# Mutating a minibinder against a Capnocytophaga lipocalin-like protein

The target is a lipocalin-like domain-containing protein from Capnocytophaga.

Target sequence: MKYISLFFISVFVGITTSCKQEITKQELSALNGYWEIEKVTTAEGQVKEYKINTTVDYIQLEENEKGFRKKVYPNLNGRYQTSDNAEFFTLKKNTDTQWEIIYQTNENTWTEILTSINANHFQVLNQAGVTYHYKRWQSFDLQQ

Starting binder sequence: GLEIEVGENEIKVYLTVKEITEETKEFLRAVASAAQENGYEVFLNVSRSEDEVYVLLHLIKKQ

Here is the predicted structure of the unmutated complex.
Amino acid sequence: MKYISLFFISVFVGITTSCKQEITKQELSALNGYWEIEKVTTAEGQVKEYKINTTVDYIQLEENEKGFRKKVYPNLNGRYQTSDNAEFFTLKKNTDTQWEIIYQTNENTWTEILTSINANHFQVLNQAGVTYHYKRWQSFDLQQ
Amino acid sequence: GLEIEVGENEIKVYLTVKEITEETKEFLRAVASAAQENGYEVFLNVSRSEDEVYVLLHLIKKQ
């Protein structure tokens, strides 16, 4: 009977230790560039999909894990009009080994958790439990 | 398909195609040119999925 109990404990421990994945500091560089929202999942589990939007988000990650995010408005020739306002952020790893995106404006601060990222997609979870799914955006030049 | 949303100071023209052809581009250029001649600023976005291409012409009335 003792050896059967040890077997179940050993199997259980092995299962719990294999599930953790971390986004590495090197993977954060994939945030750079242009992104469009493709899907939003509410805290209640409702999903809204987006085929196309009037705006695109530009993210620039700078040194020291700081950066900014701006809305851009694509035009006819593959160029962009930018908003006047940038949202500045800092990336910080929390005690649960998750990367937080901490936005600070003159009036507000808020935090999102970067839950996944690769060359073509990233996903964040906000403090209200809403998940935002982004896909990488390509410019289009009508004049060519 | 083609869908049009008309607002007080803006018009949104949505086009869904399988691919953007030269005929598609000529249509978009014609709409953009006509809008500009009628006092609209024109923005164009294109989003691609595996199966379809989505196009949005966003016409904003100049003040």

All structures and binding effects described here are predicted by computation, not observed in experiments.

## The binder's third strand and its neighbors

Step 1 makes I20A+F43Q in the starting design. The binder's loop residue I20 packs on target F140, and F43, in its third strand, lies against target Y73 and Q81. The variant scores below the start and is dropped. A20 still reaches F140, Q43 keeps only Y73, and binder R48 gains hydrogen bonds to the backbone of target Q138 and S139. Lost hydrophobic surface at either position could explain the decline.

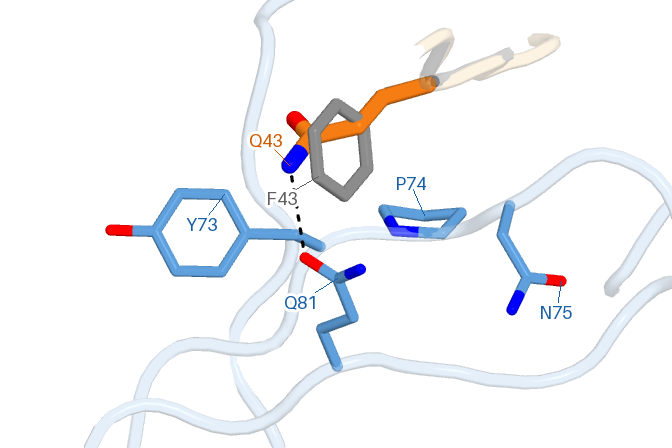
F43Q is shown near target Y73 and Q81, with the old side chain gray, the new one orange and target residues blue. Only one of the repeated predictions is pictured each time, with dashes for its possible hydrogen bonds; the text goes by what most predictions agree on, which may be fewer bonds.

Step 2 tries L44F+V55I. Binder L44 forms a backbone-to-backbone hydrogen bond with target P74 and packs on L76, F140 and L142, while binder V55, in the fourth strand, only grazes target I52. The pair scores level with the start and is not kept. F44 preserves the leucine's contacts and adds target N75, and I55 remains marginal. The patch seems to accept a larger hydrophobe without rewarding it.

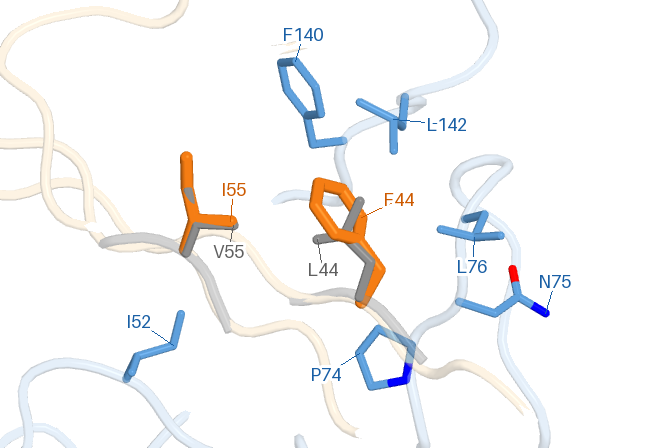
L44F+V55I is shown with target I52, P74, L76, F140 and L142.

Step 3 is N45D alone. Binder N45 packs on target I52, P74 and W137 and hydrogen-bonds to W137 and the N53 backbone. This variant scores far below the start, and the model cannot place it reliably on the target. Aspartate has nearly the same shape as asparagine, but its side chain cannot donate a hydrogen bond and carries a charge, which is probably costly in such enclosed surroundings.

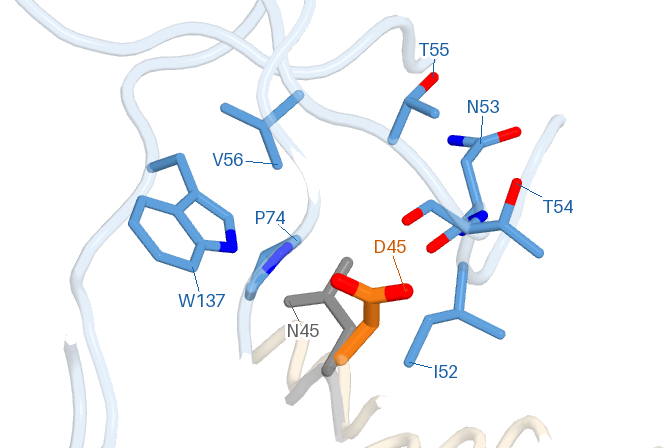
N45D is overlaid on the earlier pose among target I52, N53, P74 and W137.

In step 4, A32V+S47A, the binder's helix residue A32 starts against target L76. Binder S47 packs on target I52 and hydrogen-bonds to E36, K135 and the K51 backbone. The variant scores above the start and becomes the running best. V32 stays on L76, and A47 keeps I52 while giving up the serine's hydrogen bonds. Binder N45 gains a bond to target E36, which may compensate, but this step cannot separate the two mutations.

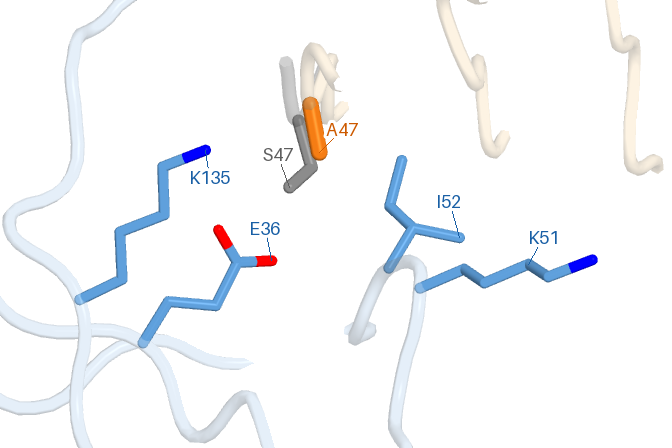
S47A is shown beside target E36, K51, I52 and K135.

Step 5 introduces A47L+Y54M, where binder A47 touches target I52 and binder Y54 rests on target K51 and I52. The result scores far below the running best, with no dependable binding pose. Leucine may be too bulky at position 47, or methionine may be a poor substitute for the tyrosine's flat ring.

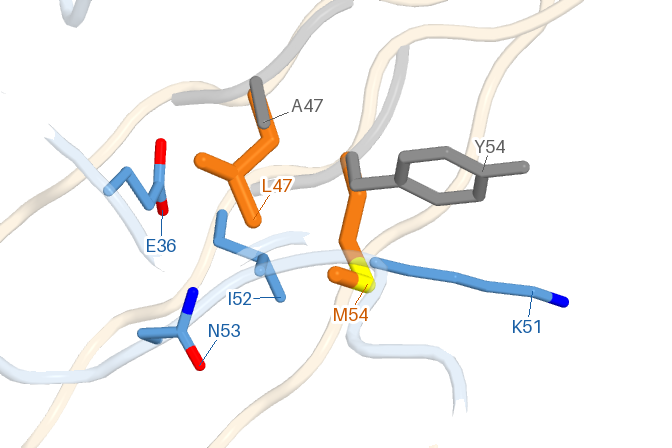
A47L+Y54M is overlaid on the earlier pose near target E36, K51, I52 and N53.

## The surfaces around target Y73 and L142

Step 6 combines E41Q+H58Y. In the running best, binder E41 only brushes target Q81, and binder H58, in the fourth strand, packs on target T54. The pair scores above the running best and replaces it. Q41 hydrogen-bonds to Q81, and Y58 reaches target Y73 as well as T54. An amide that both donates and accepts hydrogen bonds and a larger aromatic ring are each plausible sources of the gain.

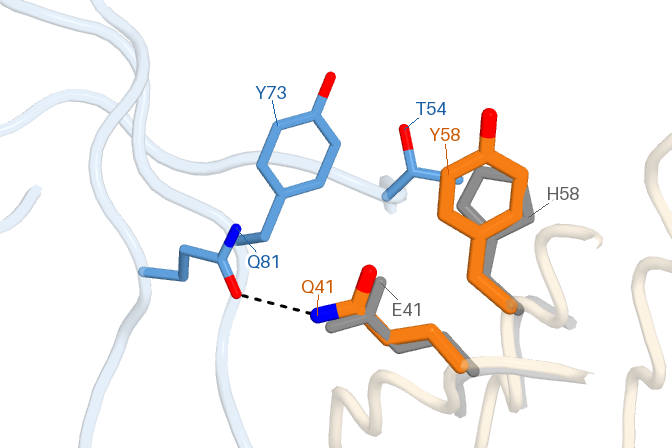
E41Q+H58Y is shown with target T54, Y73 and Q81.

Step 7 makes K25I+Y58H. The binder's helix residue K25 packs on target L142, and Y58 spans target T54 and Y73. The variant scores far below the running best, and its placement becomes uncertain. Returning to histidine presumably gives up the Y73 contact, but earlier designs docked with H58, so the branched isoleucine at position 25 probably contributes too.

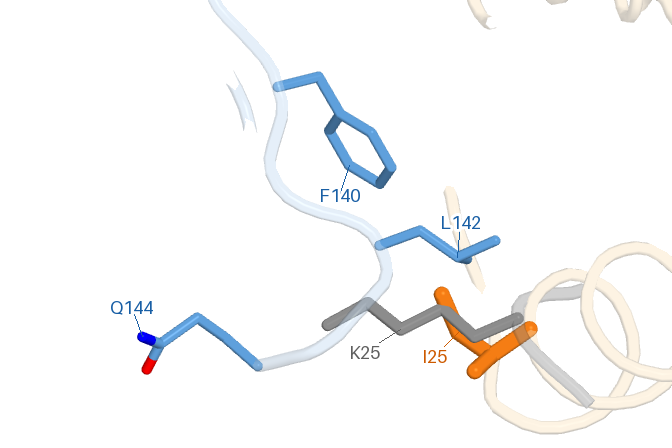
K25I is overlaid on the earlier pose near target F140, L142 and Q144.

Step 8 tests Y14I+L44A. Binder Y14, in the second strand, lies on target I52, and L44 covers target L76, F140 and L142. This combination scores below the running best. I14 has no stable contact, and A44 keeps the P74 backbone bond and touches N75 and L76 but no longer F140 or L142. Binder I20, L28 and R29 also lose contacts with F140 or L142. New contacts from binder V42, V46 and L57 apparently do not make up for the thinner packing.

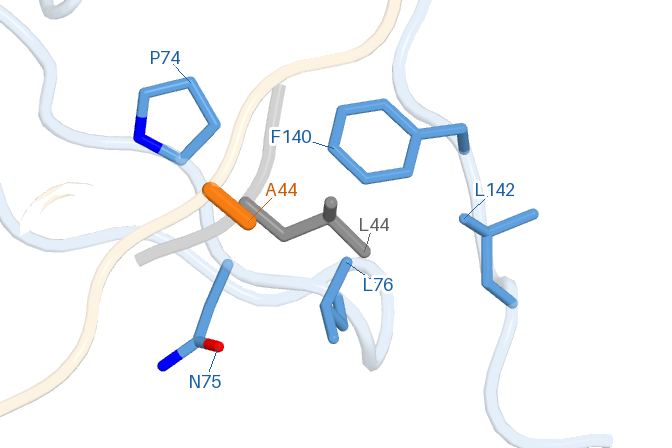
L44A is shown with target P74, N75, L76, F140 and L142.

## The contacts with target L76 and I52

Step 9 applies V32A alone, at the helix position that packs on target L76. It scores above the running best and is carried forward. Alanine touches the same residue, so the contacts do not explain the gain, though its greater preference for helices or a less crowded fit might. This suggests that S47A supplied the improvement in step 4.

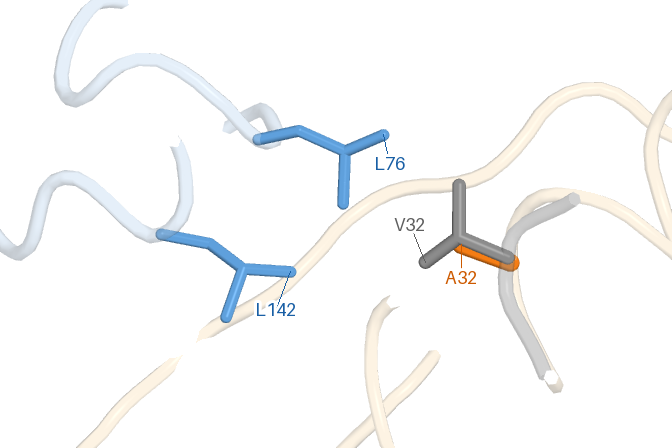
V32A is shown near target L76 and L142.

Step 10 makes A47S, where the binder's alanine packs on target I52. Serine scores below alanine, so A47 stays. S47 keeps I52 and regains hydrogen bonds to target E36 and the K51 backbone. Those bonds may not repay the cost of stripping water from the polar groups. Together with step 5, this suggests that the position favors a small nonpolar side chain.

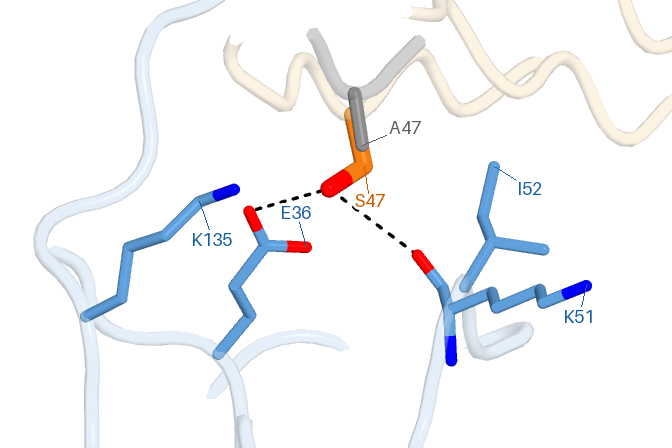
A47S is shown beside target E36, K51, I52 and K135.

Step 11 pairs L28F+L56R. Binder L28 packs from the helix onto target L142, and binder L56 packs from the fourth strand onto target I52, N53 and T54. The variant scores far below the running best and yields no trustworthy complex. Arginine would put a long, charged side chain into a close-packed site, and phenylalanine could crowd the helix. Either may be responsible.

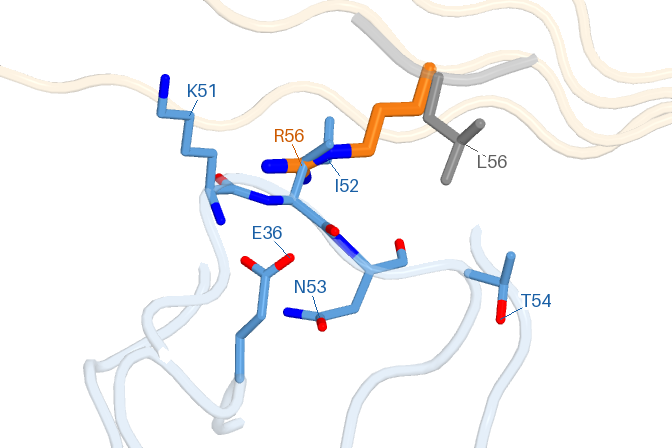
L56R is overlaid on the earlier pose near target I52, N53 and T54.

## The margins of the interface

Step 12, T24V+I60V, changes a binder helix residue and a fourth-strand residue, neither in steady contact with the target. It scores about the same as the running best and is not adopted. Both valines also stay clear of the target, which likely explains the lack of effect.

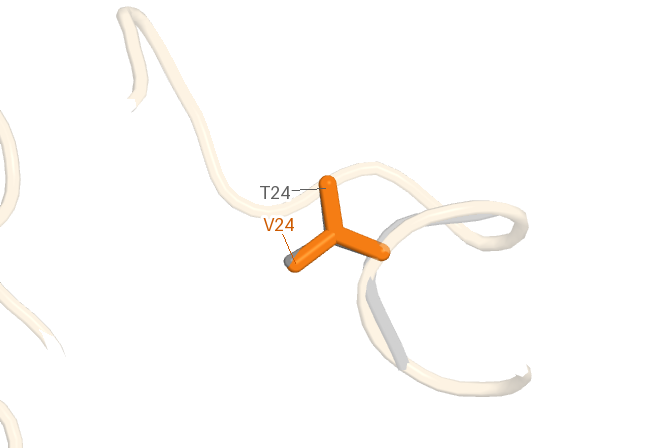
T24V is shown with no target residue close enough to draw.

Step 13 makes Q36E+I60V. The binder's helix residue Q36 grazes target L76, and I60 has no lasting contact. The variant scores on a par with the running best, which stands. Binder E36 touches L76 just as lightly and V60 stays away, so the added charge probably remains in solvent.

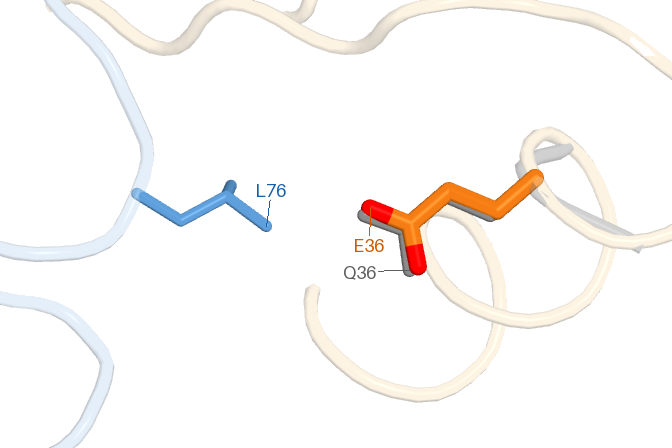
The binder mutation Q36E is shown near target L76.

In step 14, E26D+V55I, the binder's helix residue E26 begins out of steady contact and V55 only skims target I52. The pair scores level with the running best and is set aside. The contacts are unchanged, and as in step 2, the extra carbon at position 55 appears to add nothing.

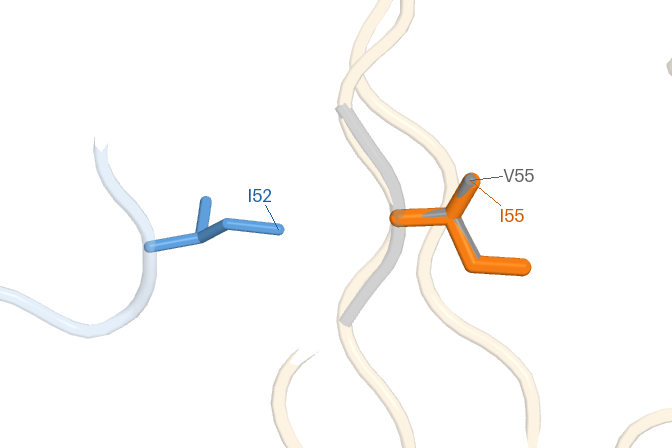
V55I is shown near target I52.

Step 15 tries E26D+V31T, at two binder helix positions with no stable hold on the target. It scores neither above nor below the running best, which is retained. Neither D26 nor T31 forms a steady contact, and these modest changes seem to leave the interface undisturbed.

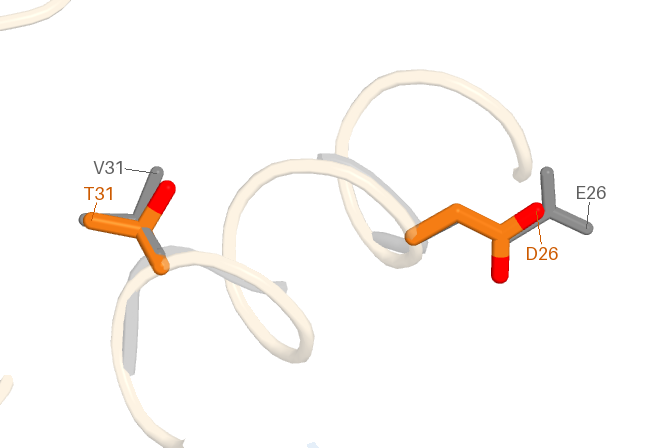
E26D+V31T is shown with no target residue close enough to draw.

## The patch around target F140 and L142

Step 16 makes K25L+V46Y. Binder K25 lies against target L142, and binder V46, in the third strand, against target F140. The variant scores far below the running best. L25 and Y46 keep those partners, but binder I20 loses target F140 and binder F43 loses target N75. The bulky tyrosine may displace its neighbors, although the loss of lysine could also matter.

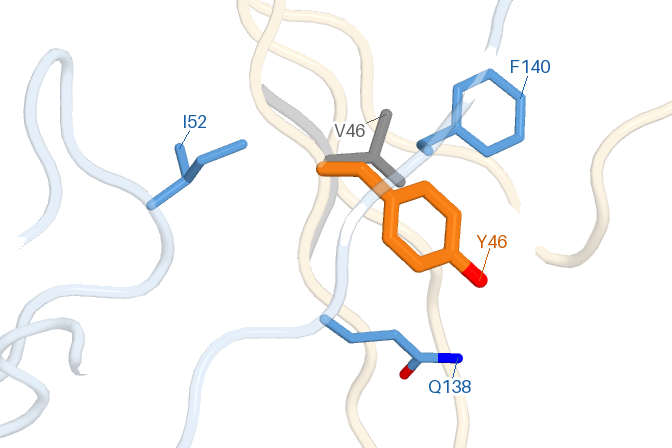
V46Y is shown with target I52, Q138 and F140.

Step 17 tests L44V+R48D. Binder L44 packs on target L76, F140 and L142, while binder R48 lightly touches target K135 and F140. The result scores far below the running best. V44 retains the P74 backbone bond and L76 but falls short of F140 and L142, and D48 only grazes K135. The shorter side chain at position 44 is a likely cause, though the charge reversal may contribute.

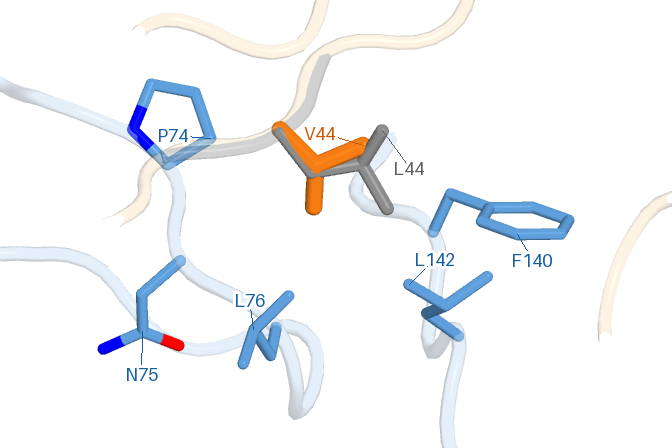
L44V is shown with target P74, L76, F140 and L142.

Step 18 combines K25I+V55I, at binder positions that pack on target L142 and brush target I52, respectively. It scores below the running best. Both isoleucines keep those contacts, so the contacts offer no explanation. V55I is part of the neutral pairs in steps 2 and 14, which points to K25I. Lysine's long, flexible chain may suit this edge better than a branched hydrophobe, consistent with steps 7 and 16.

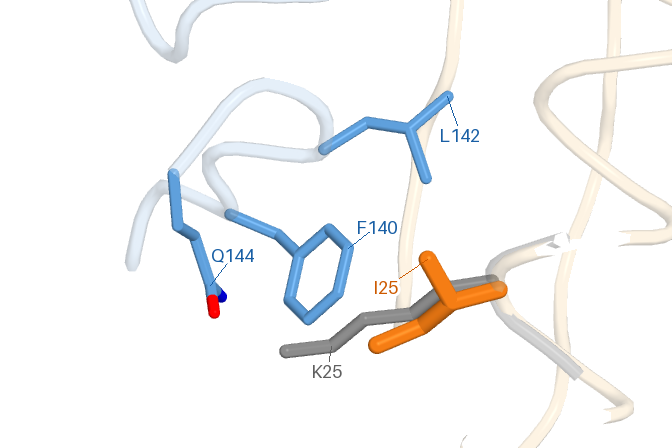
K25I is shown near target F140, L142 and Q144.

Step 19 makes Q36Y+L44V. Binder Q36 is at the fringe of target L76, and L44 bridges target L76, F140 and L142. The pair scores far below the running best. Binder Y36 has no steady contact, and V44 keeps the P74 bond and touches N75 and L76 but again misses F140 and L142. Binder I20, V46 and R48 gain contacts on those two residues, while R29, A32 and F43 lose packing. As in steps 8 and 17, a short residue at position 44 seems to leave a gap that rearrangement cannot repair.

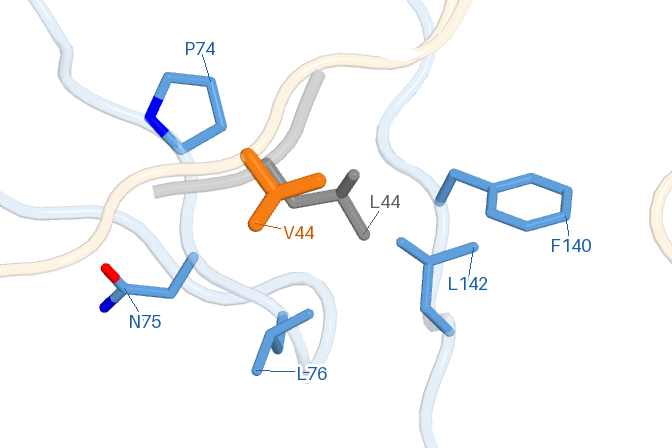
L44V is shown among target P74, N75, L76, F140 and L142.

## The resulting interface

The best design overall comes from step 9 and carries E41Q+S47A+H58Y, with position 32 back to alanine. It scores far above the start, and its interface is predicted with confidence.

Final binder sequence: GLEIEVGENEIKVYLTVKEITEETKEFLRAVASAAQENGYQVFLNVARSEDEVYVLLYLIKKQ

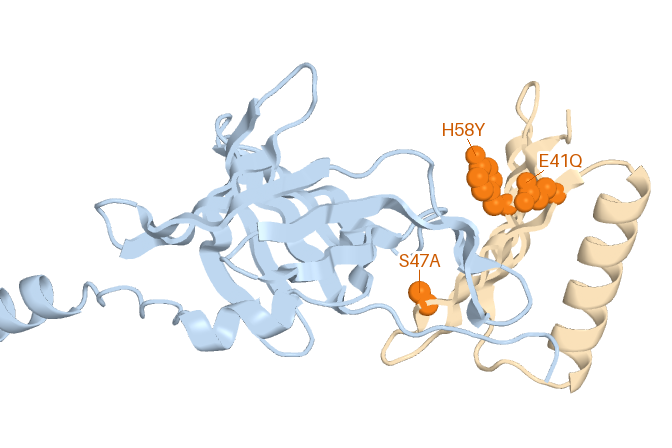
The final complex is shown with the target pale blue, the binder pale orange and the side chains that differ from the start as orange spheres.

The predictions favor a binder whose third strand carries the center of the interface. Position 44 bonds through its backbone to target P74 and needs a hydrophobe long enough to reach target L76, F140 and L142, such as leucine or phenylalanine. Position 45 favors asparagine, whose neutral amide bonds to target E36, W137 and the N53 backbone. Alanine is preferred at position 47 against target I52, and at helix position 32 against target L76.

Around that center, the predictions favor binder Q41 against target Q81, F43 against Y73 and Q81, and Y58 across T54 and Y73. Binder Y14, Y54 and L56 cover target I52, while binder I20, K25, L28, R29 and V46 hold target F140 and L142. Support for these outer choices is less direct, since it comes from paired mutations or from contacts alone.

The changes to avoid are aspartate at position 45, serine at 47, valine at 32, short side chains at 44 and, probably, branched hydrophobes at 25. Added bulk at 28, 46 or 47 and a charge at 56 are also suspect. Conservative changes at binder positions 24, 26, 31, 36, 55 and 60 make little difference to predicted binding.